The target was a D-alanyl-D-alanine carboxypeptidase-like protein from Burkholderiales.

Target sequence: MLERTPVGLDEIVETFGSLDVPKFKDRYITPFTLPYPLYYDKEIVHRARCHFLIVDNFLKAFDTLQKNGLSKYVQNYGGIYNDRKVRGKEGKTGKVSTHAWGIAIDLEPKKYPLGSSDRFPDEVVSIFNECGFFYGGDFKGRKDPMHFQFAKGY

Starting minibinder: QEEEETDENLQSFFFDVILSSGERRYFHGLLLKSYSDEKGIERQKARLRRKGIKFKSVSILKKQ

Predicted starting complex, target first:
Amino acid sequence: MLERTPVGLDEIVETFGSLDVPKFKDRYITPFTLPYPLYYDKEIVHRARCHFLIVDNFLKAFDTLQKNGLSKYVQNYGGIYNDRKVRGKEGKTGKVSTHAWGIAIDLEPKKYPLGSSDRFPDEVVSIFNECGFFYGGDFKGRKDPMHFQFAKGY
Amino acid sequence: QEEEETDENLQSFFFDVILSSGERRYFHGLLLKSYSDEKGIERQKARLRRKGIKFKSVSILKKQ
Repeated sequence: MLERTPVGLDEIVETFGSLDVPKFKDRYITPFTLPYPLYYDKEIVHRARCHFLIVDNFLKAFDTLQKNGLSKYVQNYGGIYNDRKVRGKEGKTGKVSTHAWGIAIDLEPKKYPLGSSDRFPDEVVSIFNECGFFYGGDFKGRKDPMHFQFAKGY
Repeated sequence: QEEEETDENLQSFFFDVILSSGERRYFHGLLLKSYSDEKGIERQKARLRRKGIKFKSVSILKKQ
């Protein structure tokens, strides 16, 4: 498990590599088996893909949720890895999404849409925080309450 | 020693660095697969020195 979360874009690039590295996806994005299945619009999801450096951070978070009876709050999968640039206007014109490095996850996107003030239970958020993830519901600007990322100050 | 840097000859080194301040930082390096751990570490130290980054230690976290 990584024990320090990068702060800001320069540290993200230092830690996880530049997105301009040739074959970034092939080099760094790896599949892993979820400790319990999630759902994408009624389709069962057993495997996801993320940056290989934080597979264990994701595994620990989901395993801890299951072992503490909190998996009922985290059932719907919205994605981890996504090619850079594209997510509405912000993804195209603002900054590169942390999903582009495979270091972020969207969960319960229908319950916690972008900009909503609704939040995961504090116990769920704390588990992800302890695994090194920052909660998008705690962004200072527009809230993203479905979103957890292995990055701060970005 | 002048091995060409092609995709098939490169591997990622991920370094665990303790800065002189005591702060931990992680650095990525894309280096020749033929590099020993020691040579990889020395290349990362040289990179940090060129950037003016002062450090206490550099070790390998992972290779890919």

All structures and outcomes here were computed rather than measured, with each effect judged from a predicted interface.

The first trial made p.Phe27Leu/p.Gln64Ile in the binder. Phe27, on strand 2, lay against the target's Glu14, while Gln64, on strand 3, touched target Phe52 and hydrogen-bonded to the Arg27 backbone. The pair was predicted to impair binding, and no reliable pose emerged. Isoleucine cannot make a side-chain hydrogen bond, but either replacement could have been responsible.

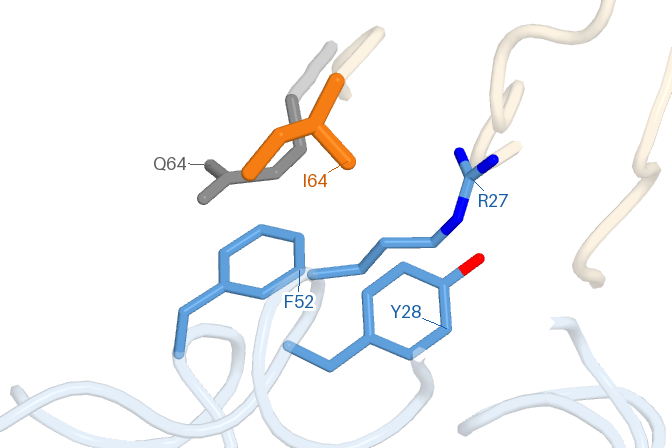
The p.Gln64Ile site with target Arg27, Tyr28 and Phe52; in close-ups, the old side chain is gray, the new one orange and target residues blue. Each close-up shows one of several predicted models, with close polar atoms joined by dashes; the text counts only contacts that most of the models share.

Trial 2 tested p.Phe14Ile/p.Glu23Ser/p.Arg25Ala. Phe14, on strand 1, nestled against the target's Tyr28, His51, Phe52 and Leu53. On strand 2, Glu23 formed a salt bridge with target Arg4, and Arg25 with target Glu11 and Glu14. This variant scored far below the start and could not be placed with confidence. Removing a ring and both charges together probably cost too much.

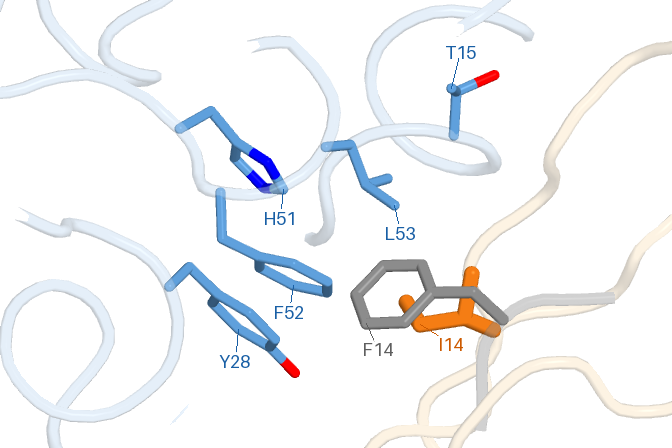
The p.Phe14Ile site with target Tyr28, His51, Phe52 and Leu53.

In trial 3, p.His28Thr changed a strand 2 residue that paired backbones with the target's Glu14, touched Gly17 and Tyr28, and hydrogen-bonded to that tyrosine. The replacement was predicted to improve binding and was kept. Threonine preserved the backbone pairing, still touched target Tyr28 and gained a hydrogen bond to the Thr15 backbone. Its preference for strands may have helped, although a few contacts disappeared elsewhere.

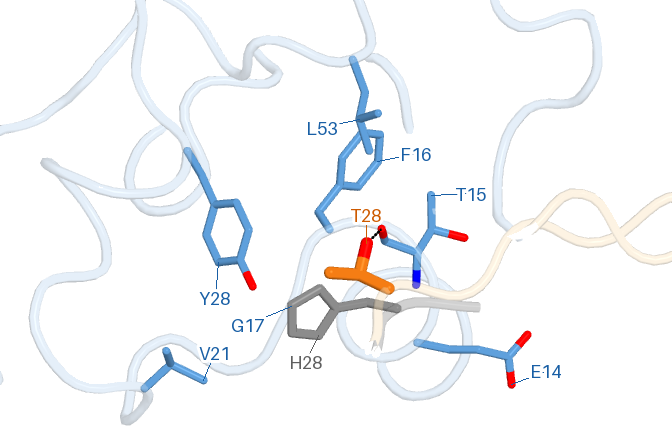
The p.His28Thr site with target Glu14, Thr15, Gly17 and Tyr28.

Trial 4 introduced p.Arg25Glu/p.Phe27Leu/p.Leu30Met along strand 2. Arg25 and Phe27 faced the target's glutamates, and Leu30 rested on its Val21 and Arg27. The result was expected to be a much weaker binder than the best design so far, with no dependable pose. Placing an acid beside two acids was a likely cause, though not isolated here.

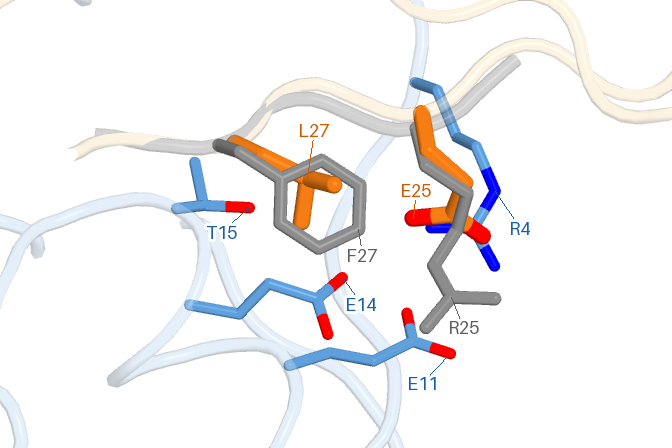
The p.Arg25Glu/p.Phe27Leu variant laid onto the earlier pose, with target Arg4, Glu11 and Glu14.

Trial 5 made p.Tyr26Gln/p.Phe27Asn/p.Thr28Asn. Tyr26 had covered the target's Leu2, Arg4 and Thr15 and hydrogen-bonded to the Glu3 backbone, while Phe27 and Thr28 both met target Glu14. The set was predicted to be very harmful, leaving the binder's position uncertain. Three amides probably supplied less packing surface and a less stable strand.

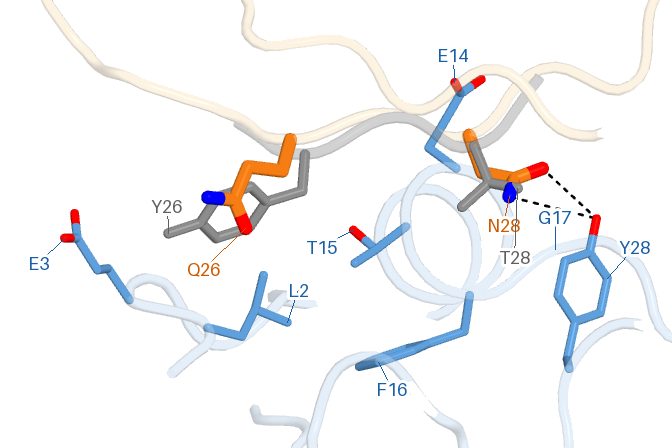
The p.Tyr26Gln and p.Thr28Asn sites with target Leu2, Glu3, Glu14 and Thr15.

Trial 6 tried p.Glu23Leu alone. The glutamate formed a salt bridge with the target's Arg4 but also sat near its like-charged Glu11. Leucine scored below the best design so far. It still touched that arginine, without the charge pairing, suggesting that the attraction had outweighed the nearby repulsion.

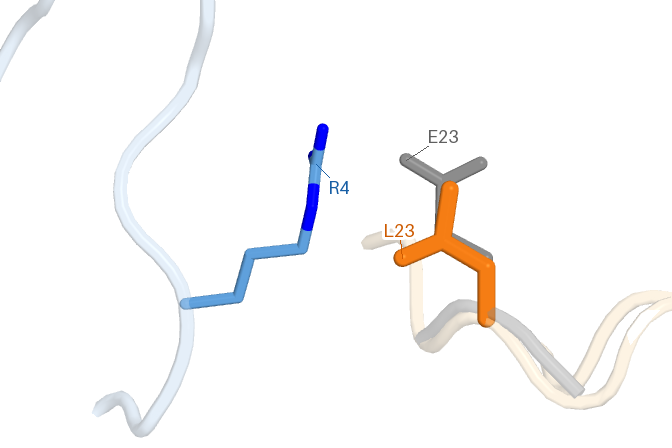
The p.Glu23Leu site with target Arg4.

In trial 7, p.Ser12Gly/p.Gln64Arg altered Ser12 on strand 1, which touched and hydrogen-bonded to the target's Tyr28, and Gln64, which by then only contacted target Phe52. Together they were predicted to be helpful, and both were carried forward. Gly12 hardly reached the tyrosine, while Arg64 kept the Phe52 contact and restored a hydrogen bond to the target's Arg27 backbone. Arginine's reach may have mattered, but the two effects were not separated.

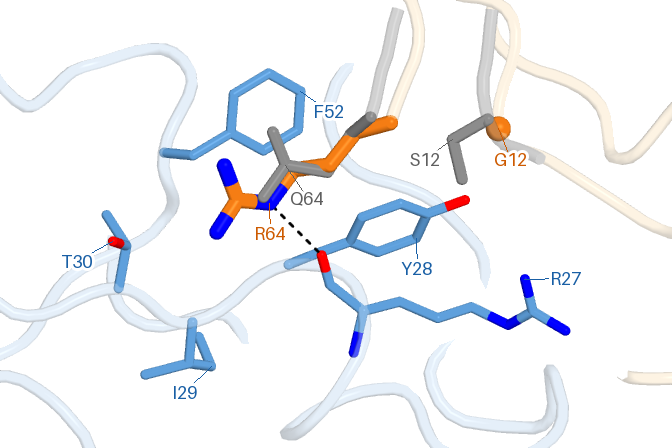
The p.Ser12Gly/p.Gln64Arg sites with target Arg27, Tyr28 and Phe52.

Trial 8 tested p.Arg25Glu by itself, at the arginine that bridged the target's Glu11 and Glu14 while lying close to its Arg4. This was predicted to impair binding severely, and no convincing pose remained. Repulsion from two glutamates presumably overwhelmed any attraction to the target's arginine.

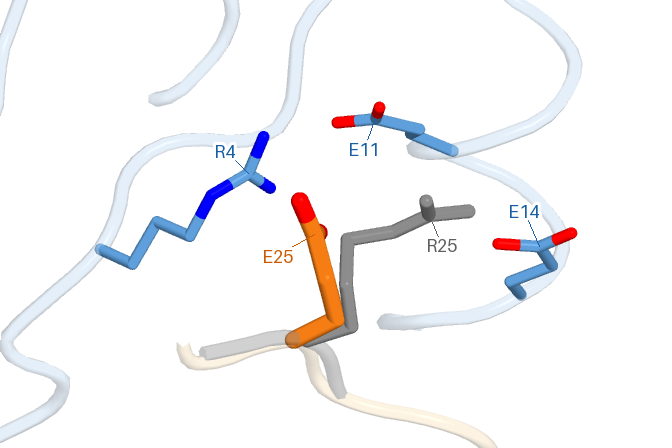
The p.Arg25Glu variant laid onto the earlier pose, with target Arg4, Glu11 and Glu14.

Trial 9 combined p.Leu10Gln/p.Leu30Gln/p.Lys62Tyr. The backbone of Leu10, on strand 1, hydrogen-bonded to the target's Arg27. Leu30 touched target Val21 and Arg27, and Lys62, on strand 3, lay on target Phe52. The variant was expected to be a weaker binder. Gln10 only grazed the target's Arg27, although Gln30 hydrogen-bonded to it and to Tyr28, and Tyr62 additionally reached Leu53. The new contacts perhaps could not repay the loss of two hydrophobic leucines.

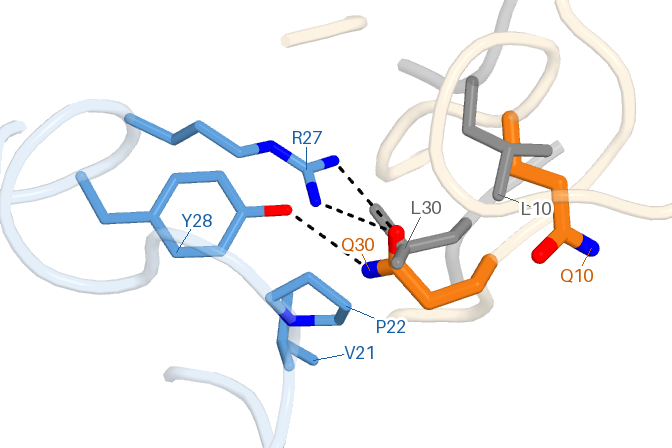
The p.Leu10Gln and p.Leu30Gln sites with target Val21, Arg27 and Tyr28.

In trial 10, p.Phe14Arg exchanged the ring that sat among the target's Tyr28, His51, Phe52 and Leu53. It scored far below the best design so far and gave no trustworthy pose. This largely nonpolar patch probably accommodated a charge poorly.

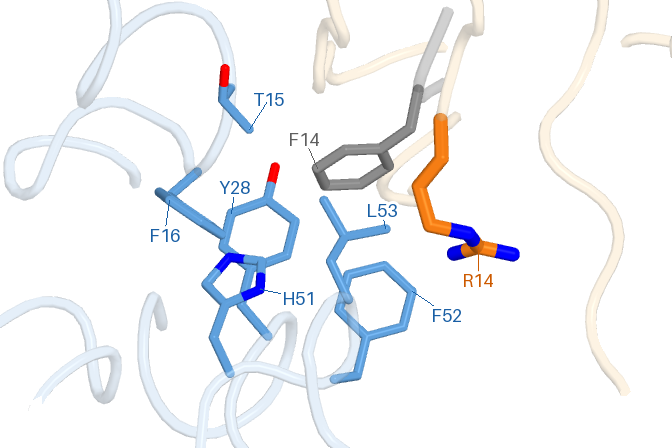
The p.Phe14Arg site with target Tyr28, His51, Phe52 and Leu53.

Trial 11 made p.Gly12Ser/p.Gly29Gln/p.Arg64Gln. Gly12 just brushed the target's Tyr28, Gly29 on strand 2 had no steady partner, and Arg64 engaged target Arg27 and Phe52. The combination was predicted to be harmful. Ser12 regained its hydrogen bond to the tyrosine and Gln29 found no lasting contact. Gln64 lacked the bond to the target's backbone, and binder Phe14 slipped off target Tyr28 and Phe52. Those losses may explain the result, which agreed with trial 7.

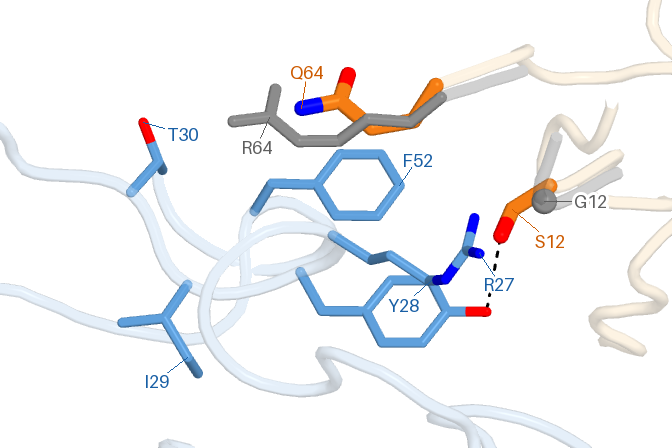
The p.Gly12Ser and p.Arg64Gln sites with target Arg27, Tyr28 and Phe52.

Trial 12 tested p.Arg25Leu, again at the residue bridging the target's Glu11 and Glu14. A much weaker binder was expected from this change. Leucine touched only target Arg4, and although binder Arg47 picked up a salt bridge to Glu14, it evidently did not compensate. Since a neutral residue and an acid both fared badly, the positive charge probably mattered here.

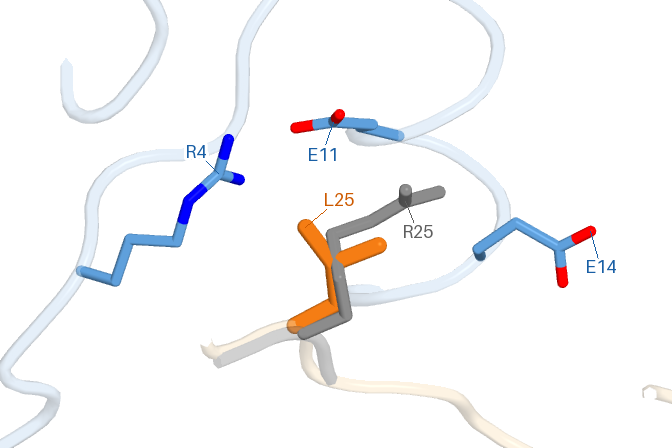
The p.Arg25Leu site with target Arg4, Glu11 and Glu14.

Trial 13 introduced p.Asp7Glu/p.Thr28Met/p.Gly29Met. Asp7, in a loop, touched the target's Pro22 and made a backbone hydrogen bond to its Arg27. Thr28 retained only its backbone pairing with target Glu14, and Gly29 had no steady contact. The trio scored above the best design so far and took its place. Glu7 additionally reached target Lys23, and Met28 settled against Gly17 and Tyr28, while Met29 gained no stable partner. Binder Gly12 and Arg64 also made backbone hydrogen bonds with target Tyr28. A closer fit around that tyrosine was a plausible reason, though no single replacement could be credited.

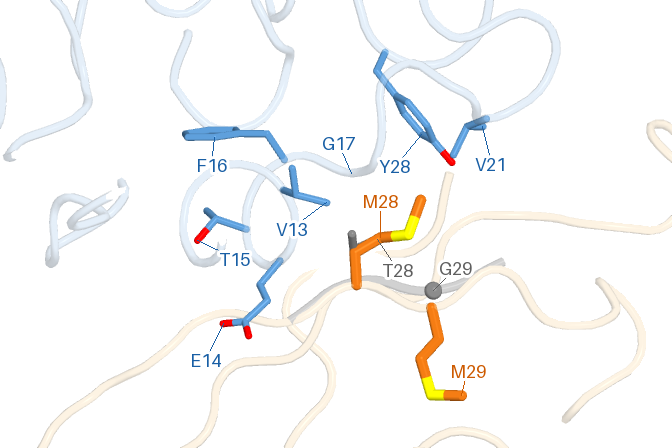
The p.Thr28Met and p.Gly29Met sites with target Glu14, Gly17 and Tyr28.

In trial 14, p.Phe14Tyr added a hydroxyl to the ring contacting the target's Tyr28, Phe52 and Leu53. This was predicted to impair binding greatly. Tyrosine kept all three neighbors and added target His51, while binder Arg64 stopped packing against Tyr28. The contacts did not explain so large a drop, but as with arginine, a polar group may have been costly to bury here.

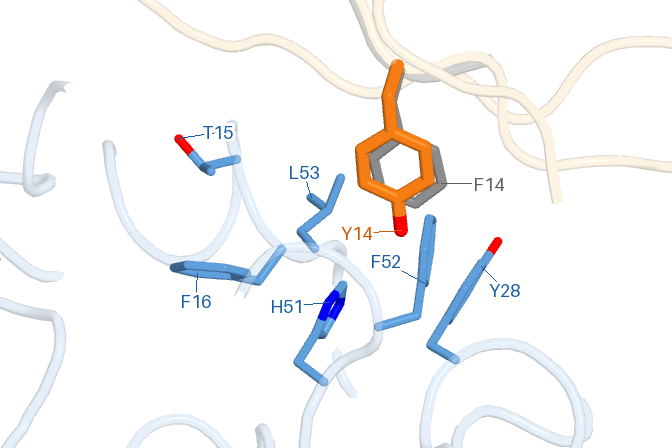
The p.Phe14Tyr site with target Tyr28, His51, Phe52 and Leu53.

Trial 15 made p.Gly12Ser/p.Met28His/p.Lys62Val. Gly12 and Met28 both engaged the target's Tyr28, and Lys62 rested on its Phe52. The variant scored far below the best design so far. Ser12 and His28 each hydrogen-bonded to the tyrosine and Val62 kept the Phe52 contact, but binder Leu10 and Arg64 lost backbone hydrogen bonds to target Arg27 and Tyr28, respectively. The polar side chains may have come at the expense of a close backbone approach.

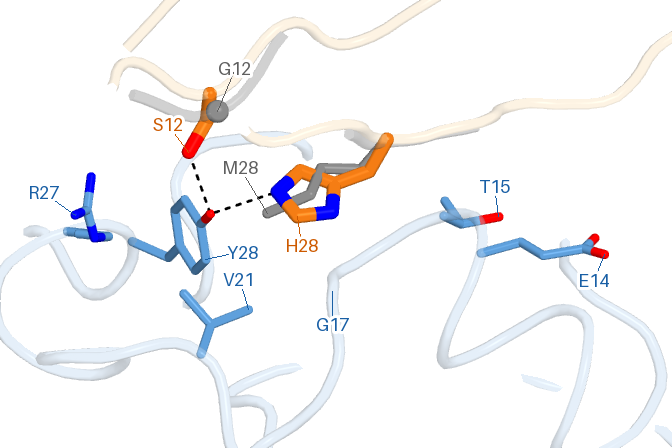
The p.Gly12Ser and p.Met28His sites with target Glu14, Gly17 and Tyr28.

Trial 16 combined p.Gly12Thr/p.Arg25Lys/p.Phe27Leu. Gly12's backbone bonded to the target's Tyr28, Arg25 bridged its Glu11 and Glu14, and Phe27 leaned on Glu14. These replacements were predicted to be very harmful, and the pose became uncertain. Retaining the charge at 25 did not protect the combination, although crowding at 12 or losing the ring at 27 could also have been to blame.

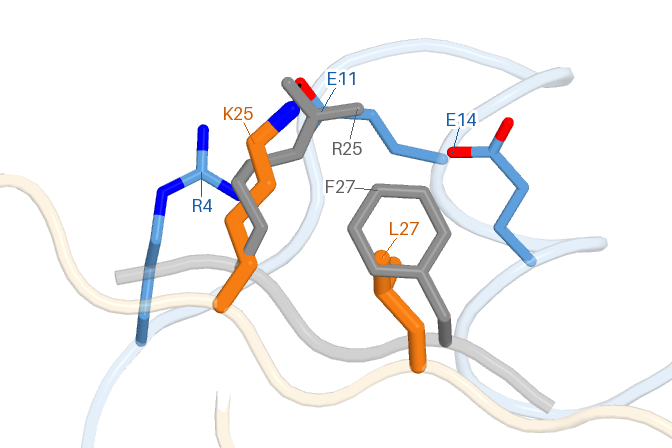
The p.Arg25Lys and p.Phe27Leu sites with target Arg4, Glu11 and Glu14.

Trial 17 tested p.Phe14Tyr/p.Phe27Tyr/p.Leu30Phe, at residues touching the target's aromatic patch, Glu14 and Val21, respectively. The product was expected to be a far weaker binder. Both tyrosines kept the old contacts, but Phe30 left target Val21 for Arg27, and binder Glu7 and Leu10 lost their backbone bonds to that arginine. Given trial 14, Tyr14 alone might have accounted for the decline.

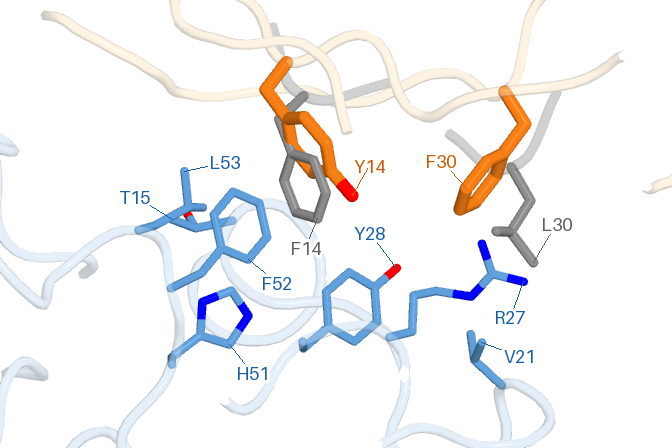
The p.Phe14Tyr and p.Leu30Phe sites with target Val21, Arg27, Tyr28 and Phe52.

The best design overall came from trial 13 and carried p.Asp7Glu/p.Ser12Gly/p.His28Met/p.Gly29Met/p.Gln64Arg. It scored far above the start, with a confidently predicted interface.

Final sequence: QEEEETEENLQGFFFDVILSSGERRYFMMLLLKSYSDEKGIERQKARLRRKGIKFKSVSILKKR

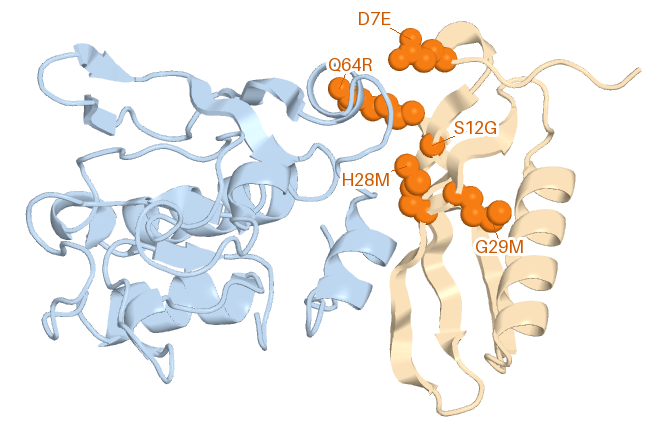
The final complex, with the target pale blue, the binder pale orange and side chains that differ from the start as orange spheres.

For this target, the predictions favored a binder sheet that matched both a charged patch and an aromatic one. The clearest preferences were for binder Arg25 against target Glu11 and Glu14, binder Glu23 against target Arg4, and binder Phe14 against target Tyr28, Phe52 and Leu53. Acidic or nonpolar residues at 25, loss of the acid at 23, and even an added hydroxyl at 14 were predicted to be costly.

With support only from combined replacements, the predictions also favored keeping the binder's rings at 26 and 27, its leucines at 10 and 30, and Glu7 in its loop. Around the target's Tyr28, they favored a tiny residue at binder position 12, a flexible nonpolar one at 28 with its backbone paired to target Glu14, and a long arginine at 64. Extra side-chain hydrogen bonds to that tyrosine brought no predicted benefit when backbone bonds were lost alongside them.